# Reading the interface between a minibinder and SarT

SarT is a helix-turn-helix transcriptional regulator from Staphylococcus aureus. The site considered here is a mostly helical surface where aromatic side chains lie among lysines, glutamates and short loops. A 92-residue minibinder faced it with its second and third helices.

Target sequence: MNDLKSKSNIKLMKRVLTTYELRKYLKKYFCLTLDNYLVLAYLDVFKNDEGKYFMRDIISYIGIDQSRIVKSVKELSKKGYLNKCRDPHDSRNVIIVVSVKQHNYIKNLLSEININET

Starting binder: MARYERKLRGAQRALARIAARSGEDSDSLARSIDDLMDTVQEIIKEIEEAQDDPDLSAADREALQMRALQLQQALVQLHVILRGYQARRRRQ

Predicted structure:
Amino acid sequence: MNDLKSKSNIKLMKRVLTTYELRKYLKKYFCLTLDNYLVLAYLDVFKNDEGKYFMRDIISYIGIDQSRIVKSVKELSKKGYLNKCRDPHDSRNVIIVVSVKQHNYIKNLLSEININET
Amino acid sequence: MARYERKLRGAQRALARIAARSGEDSDSLARSIDDLMDTVQEIIKEIEEAQDDPDLSAADREALQMRALQLQQALVQLHVILRGYQARRRRQ
Repeated sequence: MNDLKSKSNIKLMKRVLTTYELRKYLKKYFCLTLDNYLVLAYLDVFKNDEGKYFMRDIISYIGIDQSRIVKSVKELSKKGYLNKCRDPHDSRNVIIVVSVKQHNYIKNLLSEININET
Repeated sequence: MARYERKLRGAQRALARIAARSGEDSDSLARSIDDLMDTVQEIIKEIEEAQDDPDLSAADREALQMRALQLQQALVQLHVILRGYQARRRRQ
């Protein structure tokens, strides 16, 4: 009983440490935060033909604080990976727009991150 | 705008010199790659901050973003080269 709990805690500790290593790696070599990475990964995984994504769907899927996603989207916009606009049918909705060229930059970047250190 | 162009040209020339040396297996090359990565990261950060500069046109901001994305791709390639060098040194 206690031995199984200890093995479970070791696994959780290793996952947390691996995430901290990923954060350092992203900052050092990719100029990205973990939150930046999560948004970019979402855009790549859920790529669609229109290149348009609702901010609310990104927030709902990632499941972290809305303010962190909003900040990360702003940072990525300044970096040139995406653009924002308001939904013309409902100005409460923020739409993320990713051009074909921007998507290619995202895909290429993410392909290099997936190589790595365990 | 002129200051960004000068920095971008300097970084591109440095990248070309590193690319010409990429088969070399030396500590000198590894140090040069690490220094260039720091310089490129600084330029990328400056361009990101330039998006708030009221003296730049929208066209200039977009052009700088494109150049920064290209530098980011180069930064990733420098990282791949450096990791390859470090891995070979650990085996020796």

All structures and binding effects were predicted by computation, and none was measured. Each step altered the current lead, meaning the best design up to that point, and was compared with it.

## Helix 3 and the target's tyrosines

His79→Met, on binder helix 3, was predicted to underperform the starting design. The histidine had rested against target Tyr25 and Tyr29 and formed a hydrogen bond with Tyr25. Methionine still touched both rings but lost the bond, and contacts shifted around binder Gln72. A flexible, nonpolar side chain may have been a poor substitute for a polar ring here, and the substitution was dropped.

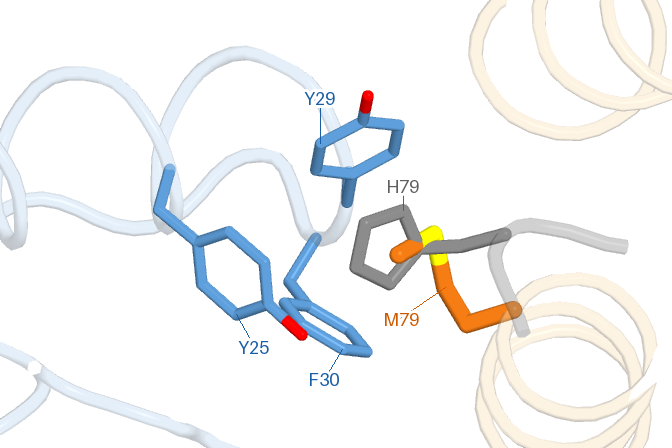
His79→Met near target Tyr25, Tyr29 and Phe30, with the old side chain in gray, the new one in orange and target residues in blue. Each close-up shows one of several predicted models, with close polar atoms joined by dashes; some don't hold up in repeat predictions, and the text doesn't count them.

Gln73→Arg, on the same helix, was evaluated next, and the prediction was unfavorable. Either side chain lay against target Tyr105, so the added charge found no new partner. Elsewhere, the binder gained contacts with target Asn116, while its Met66 lost target Lys101 and its Gln72 lost target Leu109. That trade may have been costly. The starting design remained the current lead.

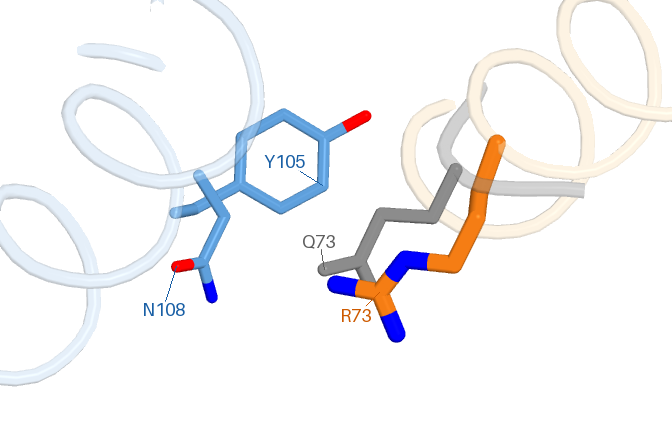
Gln73→Arg beside target Tyr105 and Asn108.

## The surface around target Tyr29 and Cys31

The computed effect of Gln41→Val, on helix 2, was strongly favorable. Glutamine had touched target Cys31 and hydrogen-bonded to the backbone of target Lys28, whereas valine kept only the Cys31 contact. A compact hydrophobic group probably suited this loop and let the helices settle differently: binder Gln51 gained a hydrogen bond to the backbone of target Lys78, and binder Ala68 reached target Lys79. This variant became the current lead.

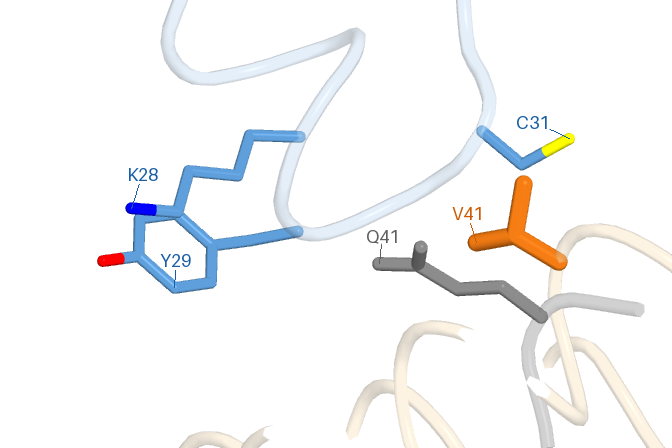
Gln41→Val with target Lys28, Tyr29 and Cys31.

Applied to this lead, Met37→Arg/Gln72→Met was predicted to be highly detrimental. On helix 2, Met37 had leaned on target Tyr29. On helix 3, the lead's Gln72 had hydrogen-bonded to target Lys79, Tyr81 and the backbone of Phe30, which methionine could not be expected to reproduce. The variant had no reliable placement on SarT, however, so its contacts were unknown and neither substitution could be singled out. It was set aside.

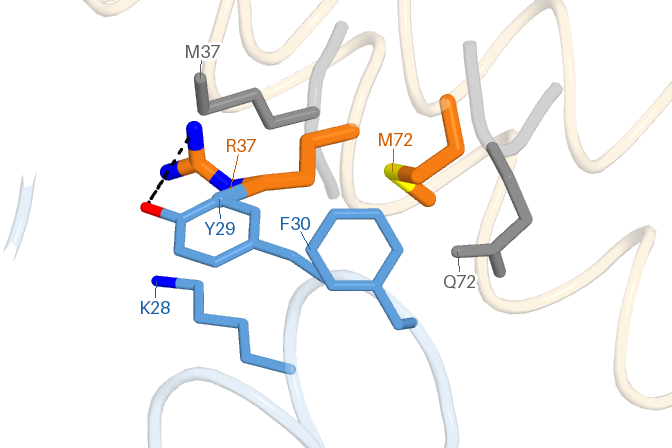
Met37→Arg/Gln72→Met near target Lys28, Tyr29 and Phe30, with the old binder superimposed on the new pose.

With Leu69→Tyr/Leu75→Met, both on helix 3, predicted binding worsened sharply. Leu69 had nestled against target Gly80, Tyr81 and Tyr105, its backbone hydrogen-bonded to that of target Lys79, while Leu75 had met target Phe30. The new complex was too uncertain to interpret. Tyrosine may have been too bulky for such a close approach, but the methionine could also have contributed, and neither was kept.

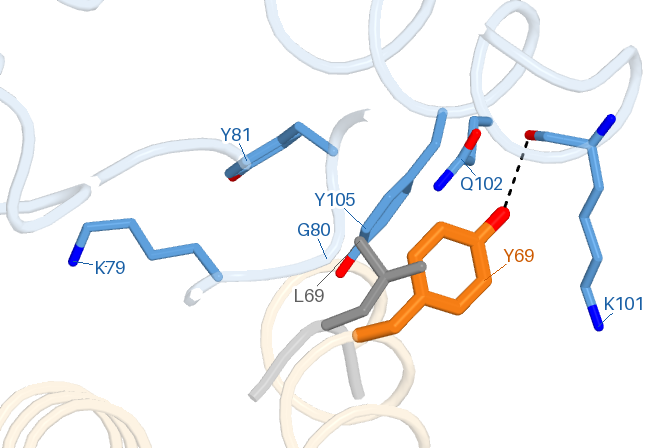
Leu69→Tyr among target Lys79, Gly80, Tyr81 and Tyr105.

Leu82→Arg, farther along helix 3, roughly matched the current lead in predicted binding. Arginine preserved leucine's contact with target Tyr29 and added a hydrogen bond to it, but also brought a positive charge near target Lys28. The bond and the repulsion may have offset each other. Leucine stayed.

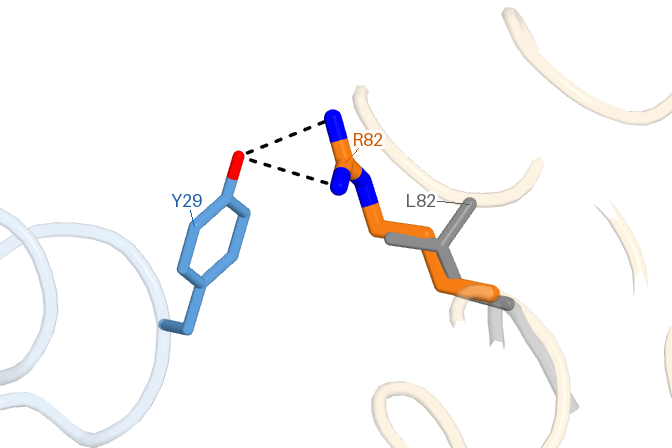
Leu82→Arg next to target Tyr29.

When Val41→Leu/Gln65→Leu was evaluated, the prediction was strongly unfavorable. Val41 had sat against target Cys31, and Gln65, on helix 3, had hydrogen-bonded to target Ser77. No dependable arrangement emerged for the variant. Crowding at Cys31 and the loss of a polar partner for Ser77 were both plausible causes, which this paired change could not separate. The lead was unchanged.

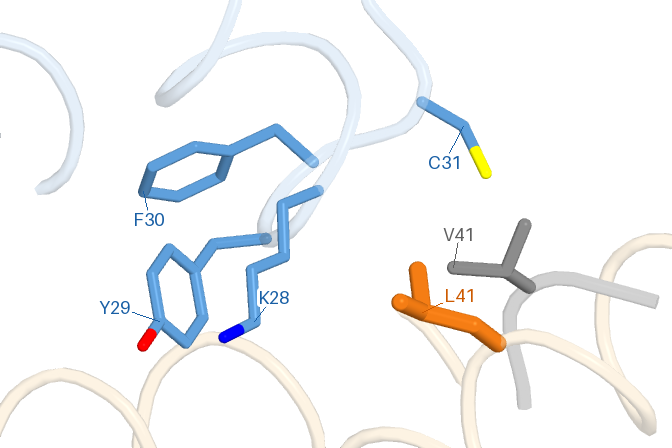
Val41→Leu with target Lys28, Tyr29, Phe30 and Cys31.

## The charged flanks

The modelled effect of Gln51→Glu/Leu69→Ile was severely detrimental. On helix 2, Gln51 had touched target Lys78 and hydrogen-bonded to its backbone, and glutamate lacks the amide's ability to donate such a bond. Isoleucine branches closer to the backbone than leucine, which might have spoiled the fit against target Gly80, Tyr81 and Tyr105. With no trustworthy complex to inspect, both explanations remained tentative, and the pair was discarded.

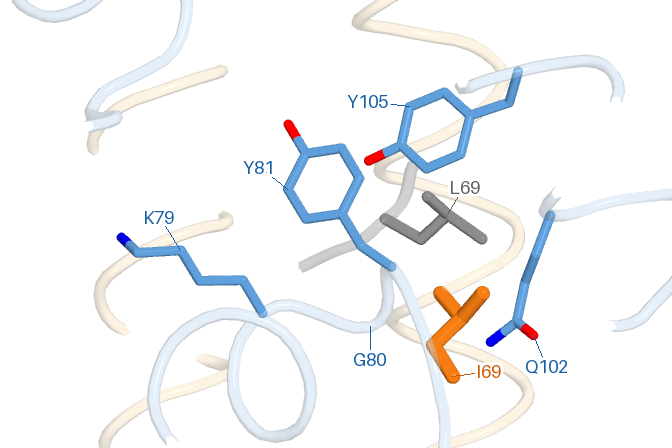
Leu69→Ile near target Lys79, Gly80, Tyr81 and Tyr105.

Introduced on helix 3, Gln72→Met/Arg83→His was predicted to harm binding greatly. Arg83 had formed a salt bridge with target Glu112 and touched target Ile115. Histidine is shorter and usually neutral, so the pair probably removed that attraction along with the hydrogen bonds of binder Gln72. The variant could not be positioned with confidence and was not carried forward.

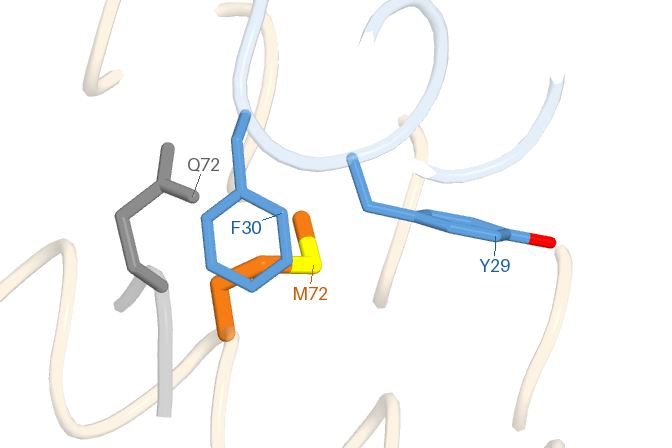
Gln72→Met near target Tyr29 and Phe30, with the old binder overlaid on the new pose.

With Met66→Asp, early in helix 3, predicted binding improved slightly. Methionine had made no persistent contact in the lead, whereas aspartate formed a salt bridge with target Lys101. Giving an idle position a complementary charge probably explained the gain, although binder Gln65 lost a hydrogen bond to target Ser77. The current lead now carried Val41 and Asp66.

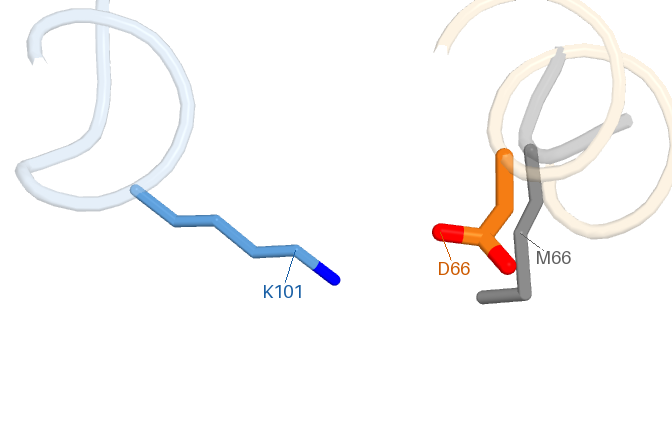
Met66→Asp facing target Lys101.

## Along the length of helix 3

Gln72→Gly was predicted to fall far short of this lead. Glutamine had linked target Phe30, Lys79 and Tyr81 through hydrogen bonds, but glycine only grazed Tyr81. Removing the side chain probably left a gap in the middle of the interface, and glycine also tends to destabilize helices. Glutamine was retained.

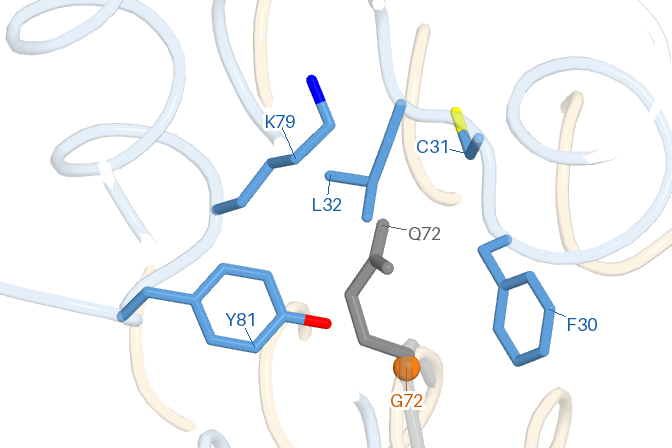
Gln72→Gly with target Phe30, Leu32, Lys79 and Tyr81.

His79→Arg was assessed, and the prediction was about neutral. In the lead, histidine had hydrogen-bonded to target Tyr25 and Glu112. Arginine lost those bonds but still lay against target Tyr29, Phe30 and Glu112. Its positive charge near the glutamate may have offered compensation that methionine, tried in the starting design, could not. Histidine was kept.

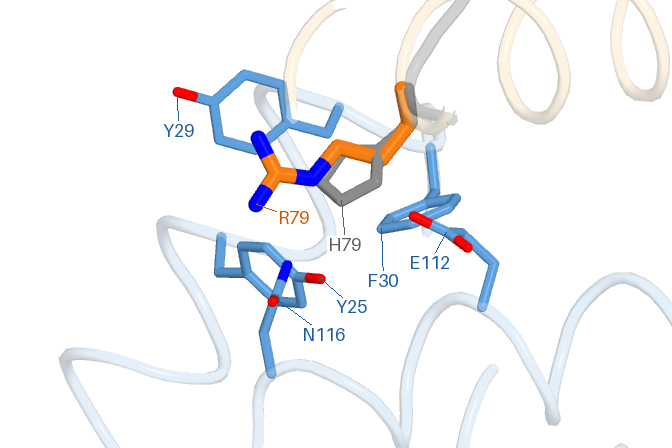
His79→Arg among target Tyr25, Tyr29, Phe30, Glu112 and Asn116.

The computed effect of Ala63→Lys, near the start of helix 3, was essentially neutral. Neither side chain made lasting contact with SarT, so the extra length and charge apparently had little to act on. The lead stayed as it was.

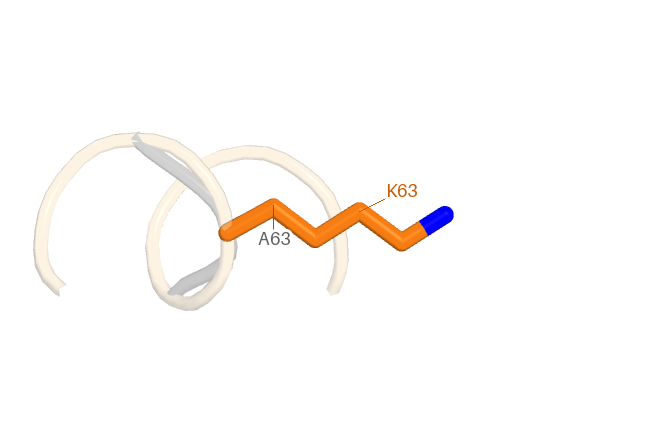
Ala63→Lys, with no target residue near enough to be drawn.

Applied to the current lead, Gln72→Leu was expected to weaken binding severely. No credible bound arrangement was found, and the substitution was dropped. Leucine cannot make glutamine's hydrogen bonds, and its branched shape may have fitted too poorly between target Lys79 and Tyr81 to make up for them.

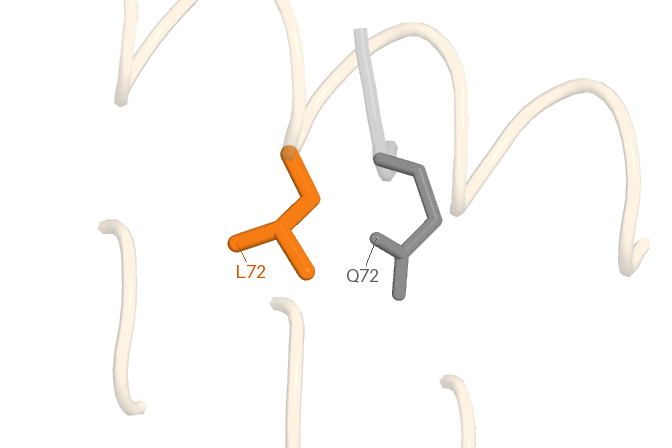
Gln72→Leu with the old binder laid over the new pose and no target residue close enough to show.

With Arg83→Lys, predicted binding held about level. Lysine preserved the salt bridge to target Glu112 and also paired with target Glu117, while giving up arginine's contact with target Ile115. Either positive side chain seemed to suit this acidic patch, and the added salt bridge brought no clear advantage. Arginine remained.

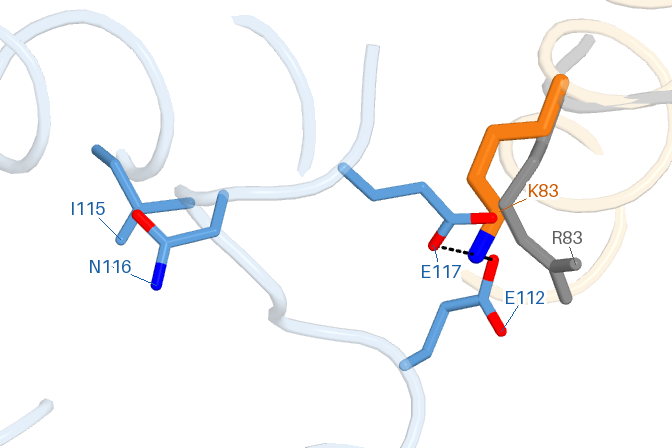
Arg83→Lys near target Glu112, Ile115, Asn116 and Glu117.

## Both helices around target Lys79

Glu48→Leu/Val80→Lys was predicted to perform much like the current lead. On helix 2, leucine still rested on target Lys78 and Lys79 but lost glutamate's salt bridge to Lys79. On helix 3, lysine kept valine's contact with target Glu112 and added a hydrogen bond through its own backbone, without forming a salt bridge. The effects could have been small or mutually cancelling, and the pair was not adopted.

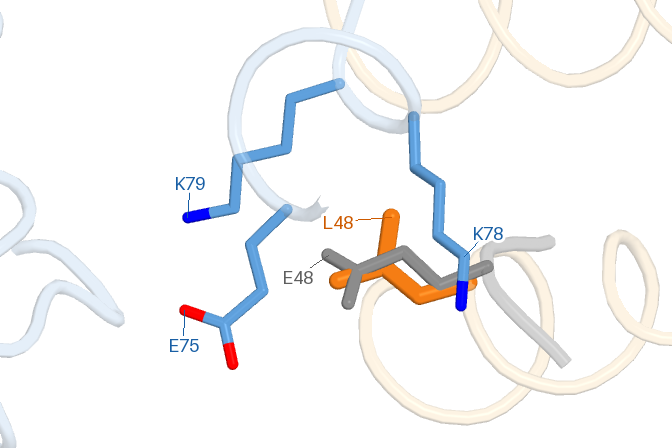
Glu48→Leu with target Glu75, Lys78 and Lys79.

Glu48→Gln was evaluated alone, with a roughly neutral prediction. Glutamine gave up the salt bridge to target Lys79, stayed against target Lys78 and Lys79, and hydrogen-bonded to the backbone of target Glu75. Together with the leucine variant, this suggested that the charge was dispensable as long as a side chain covered the lysines' hydrocarbon stems. Glutamate stayed in the lead.

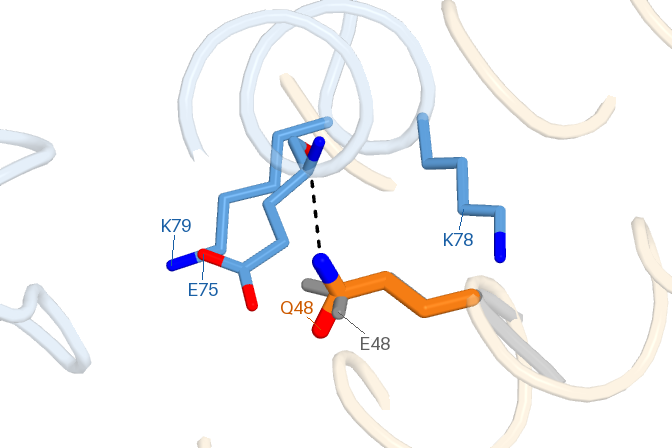
Glu48→Gln beside target Glu75, Lys78 and Lys79.

The modelled effect of Met37→Arg/Gln72→Met, now on the lead carrying Asp66, was slightly favorable. Arg37 kept the contact with target Tyr29 and hydrogen-bonded to the backbone of target Lys28, despite that lysine's nearby positive charge. Met72 gave up glutamine's hydrogen bonds but remained against target Lys79 and Tyr81 and reached target Leu32. Its flexible, unbranched chain may have filled the space as glycine and leucine could not, though the gain could not be assigned to either substitution. Both were kept.

The same pair had fared far worse before binder Asp66 was present. The salt bridge to target Lys101 may have steadied the complex enough to tolerate the change, but the contacts did not establish this.

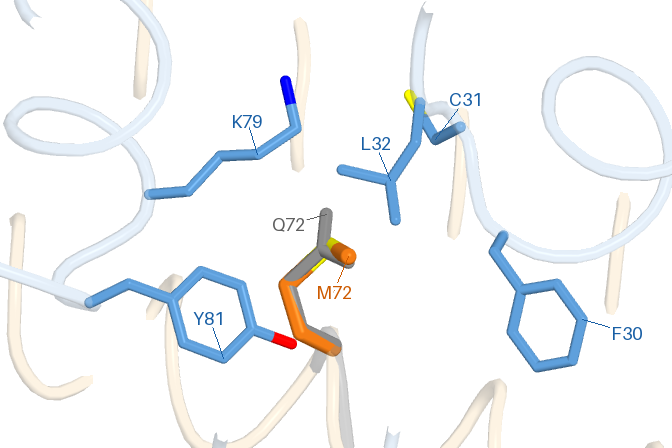
Gln72→Met among target Phe30, Cys31, Leu32, Lys79 and Tyr81.

## The interface as a whole

The best design overall carried Met37→Arg/Gln41→Val/Met66→Asp/Gln72→Met. It ranked far above the starting binder in predicted binding, and its interface was modelled with confidence.

Final binder: MARYERKLRGAQRALARIAARSGEDSDSLARSIDDLRDTVVEIIKEIEEAQDDPDLSAADREALQDRALQLMQALVQLHVILRGYQARRRRQ

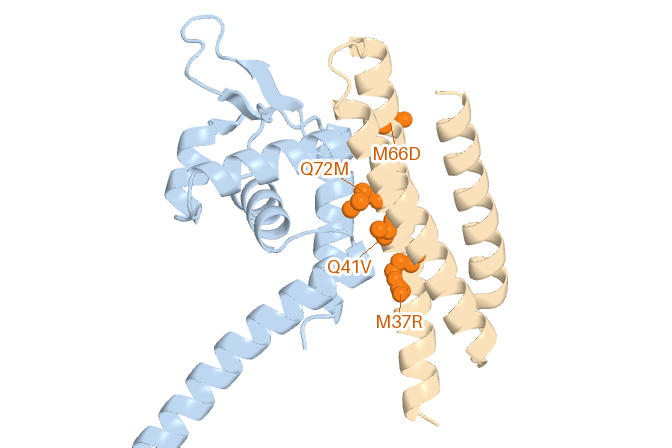
The whole final complex, with SarT in pale blue, the binder in pale orange and the side chains that differ from the start as orange spheres.

On binder helix 2, the predictions favored a compact hydrophobic residue at position 41 against target Cys31, where valine gave the only large gain. Binder Glu48, Gln51 and Asp52 covered target Lys78 and Lys79, although position 48 did not need its charge. At the flanks of helix 3, the models favored an acid at binder position 66 opposite target Lys101 and accepted either arginine or lysine at position 83 opposite target Glu112.

In the middle, the favored designs kept binder Leu69 against target Gly80, Tyr81 and Tyr105, and binder Leu75 and Val76 against target Phe30. Binder position 79 was suited by histidine or arginine beside the target's aromatic rings. Position 72 called for a long side chain, either a hydrogen-bonding glutamine or a methionine, the latter favored only alongside binder Arg37 and Asp66.

The predictions argued against glycine or leucine at binder position 72, methionine at 79 and arginine at 73. Replacing binder Leu69 or enlarging Val41 also looked risky, though that evidence came only from paired substitutions, whose predicted effects could depend heavily on the rest of the binder.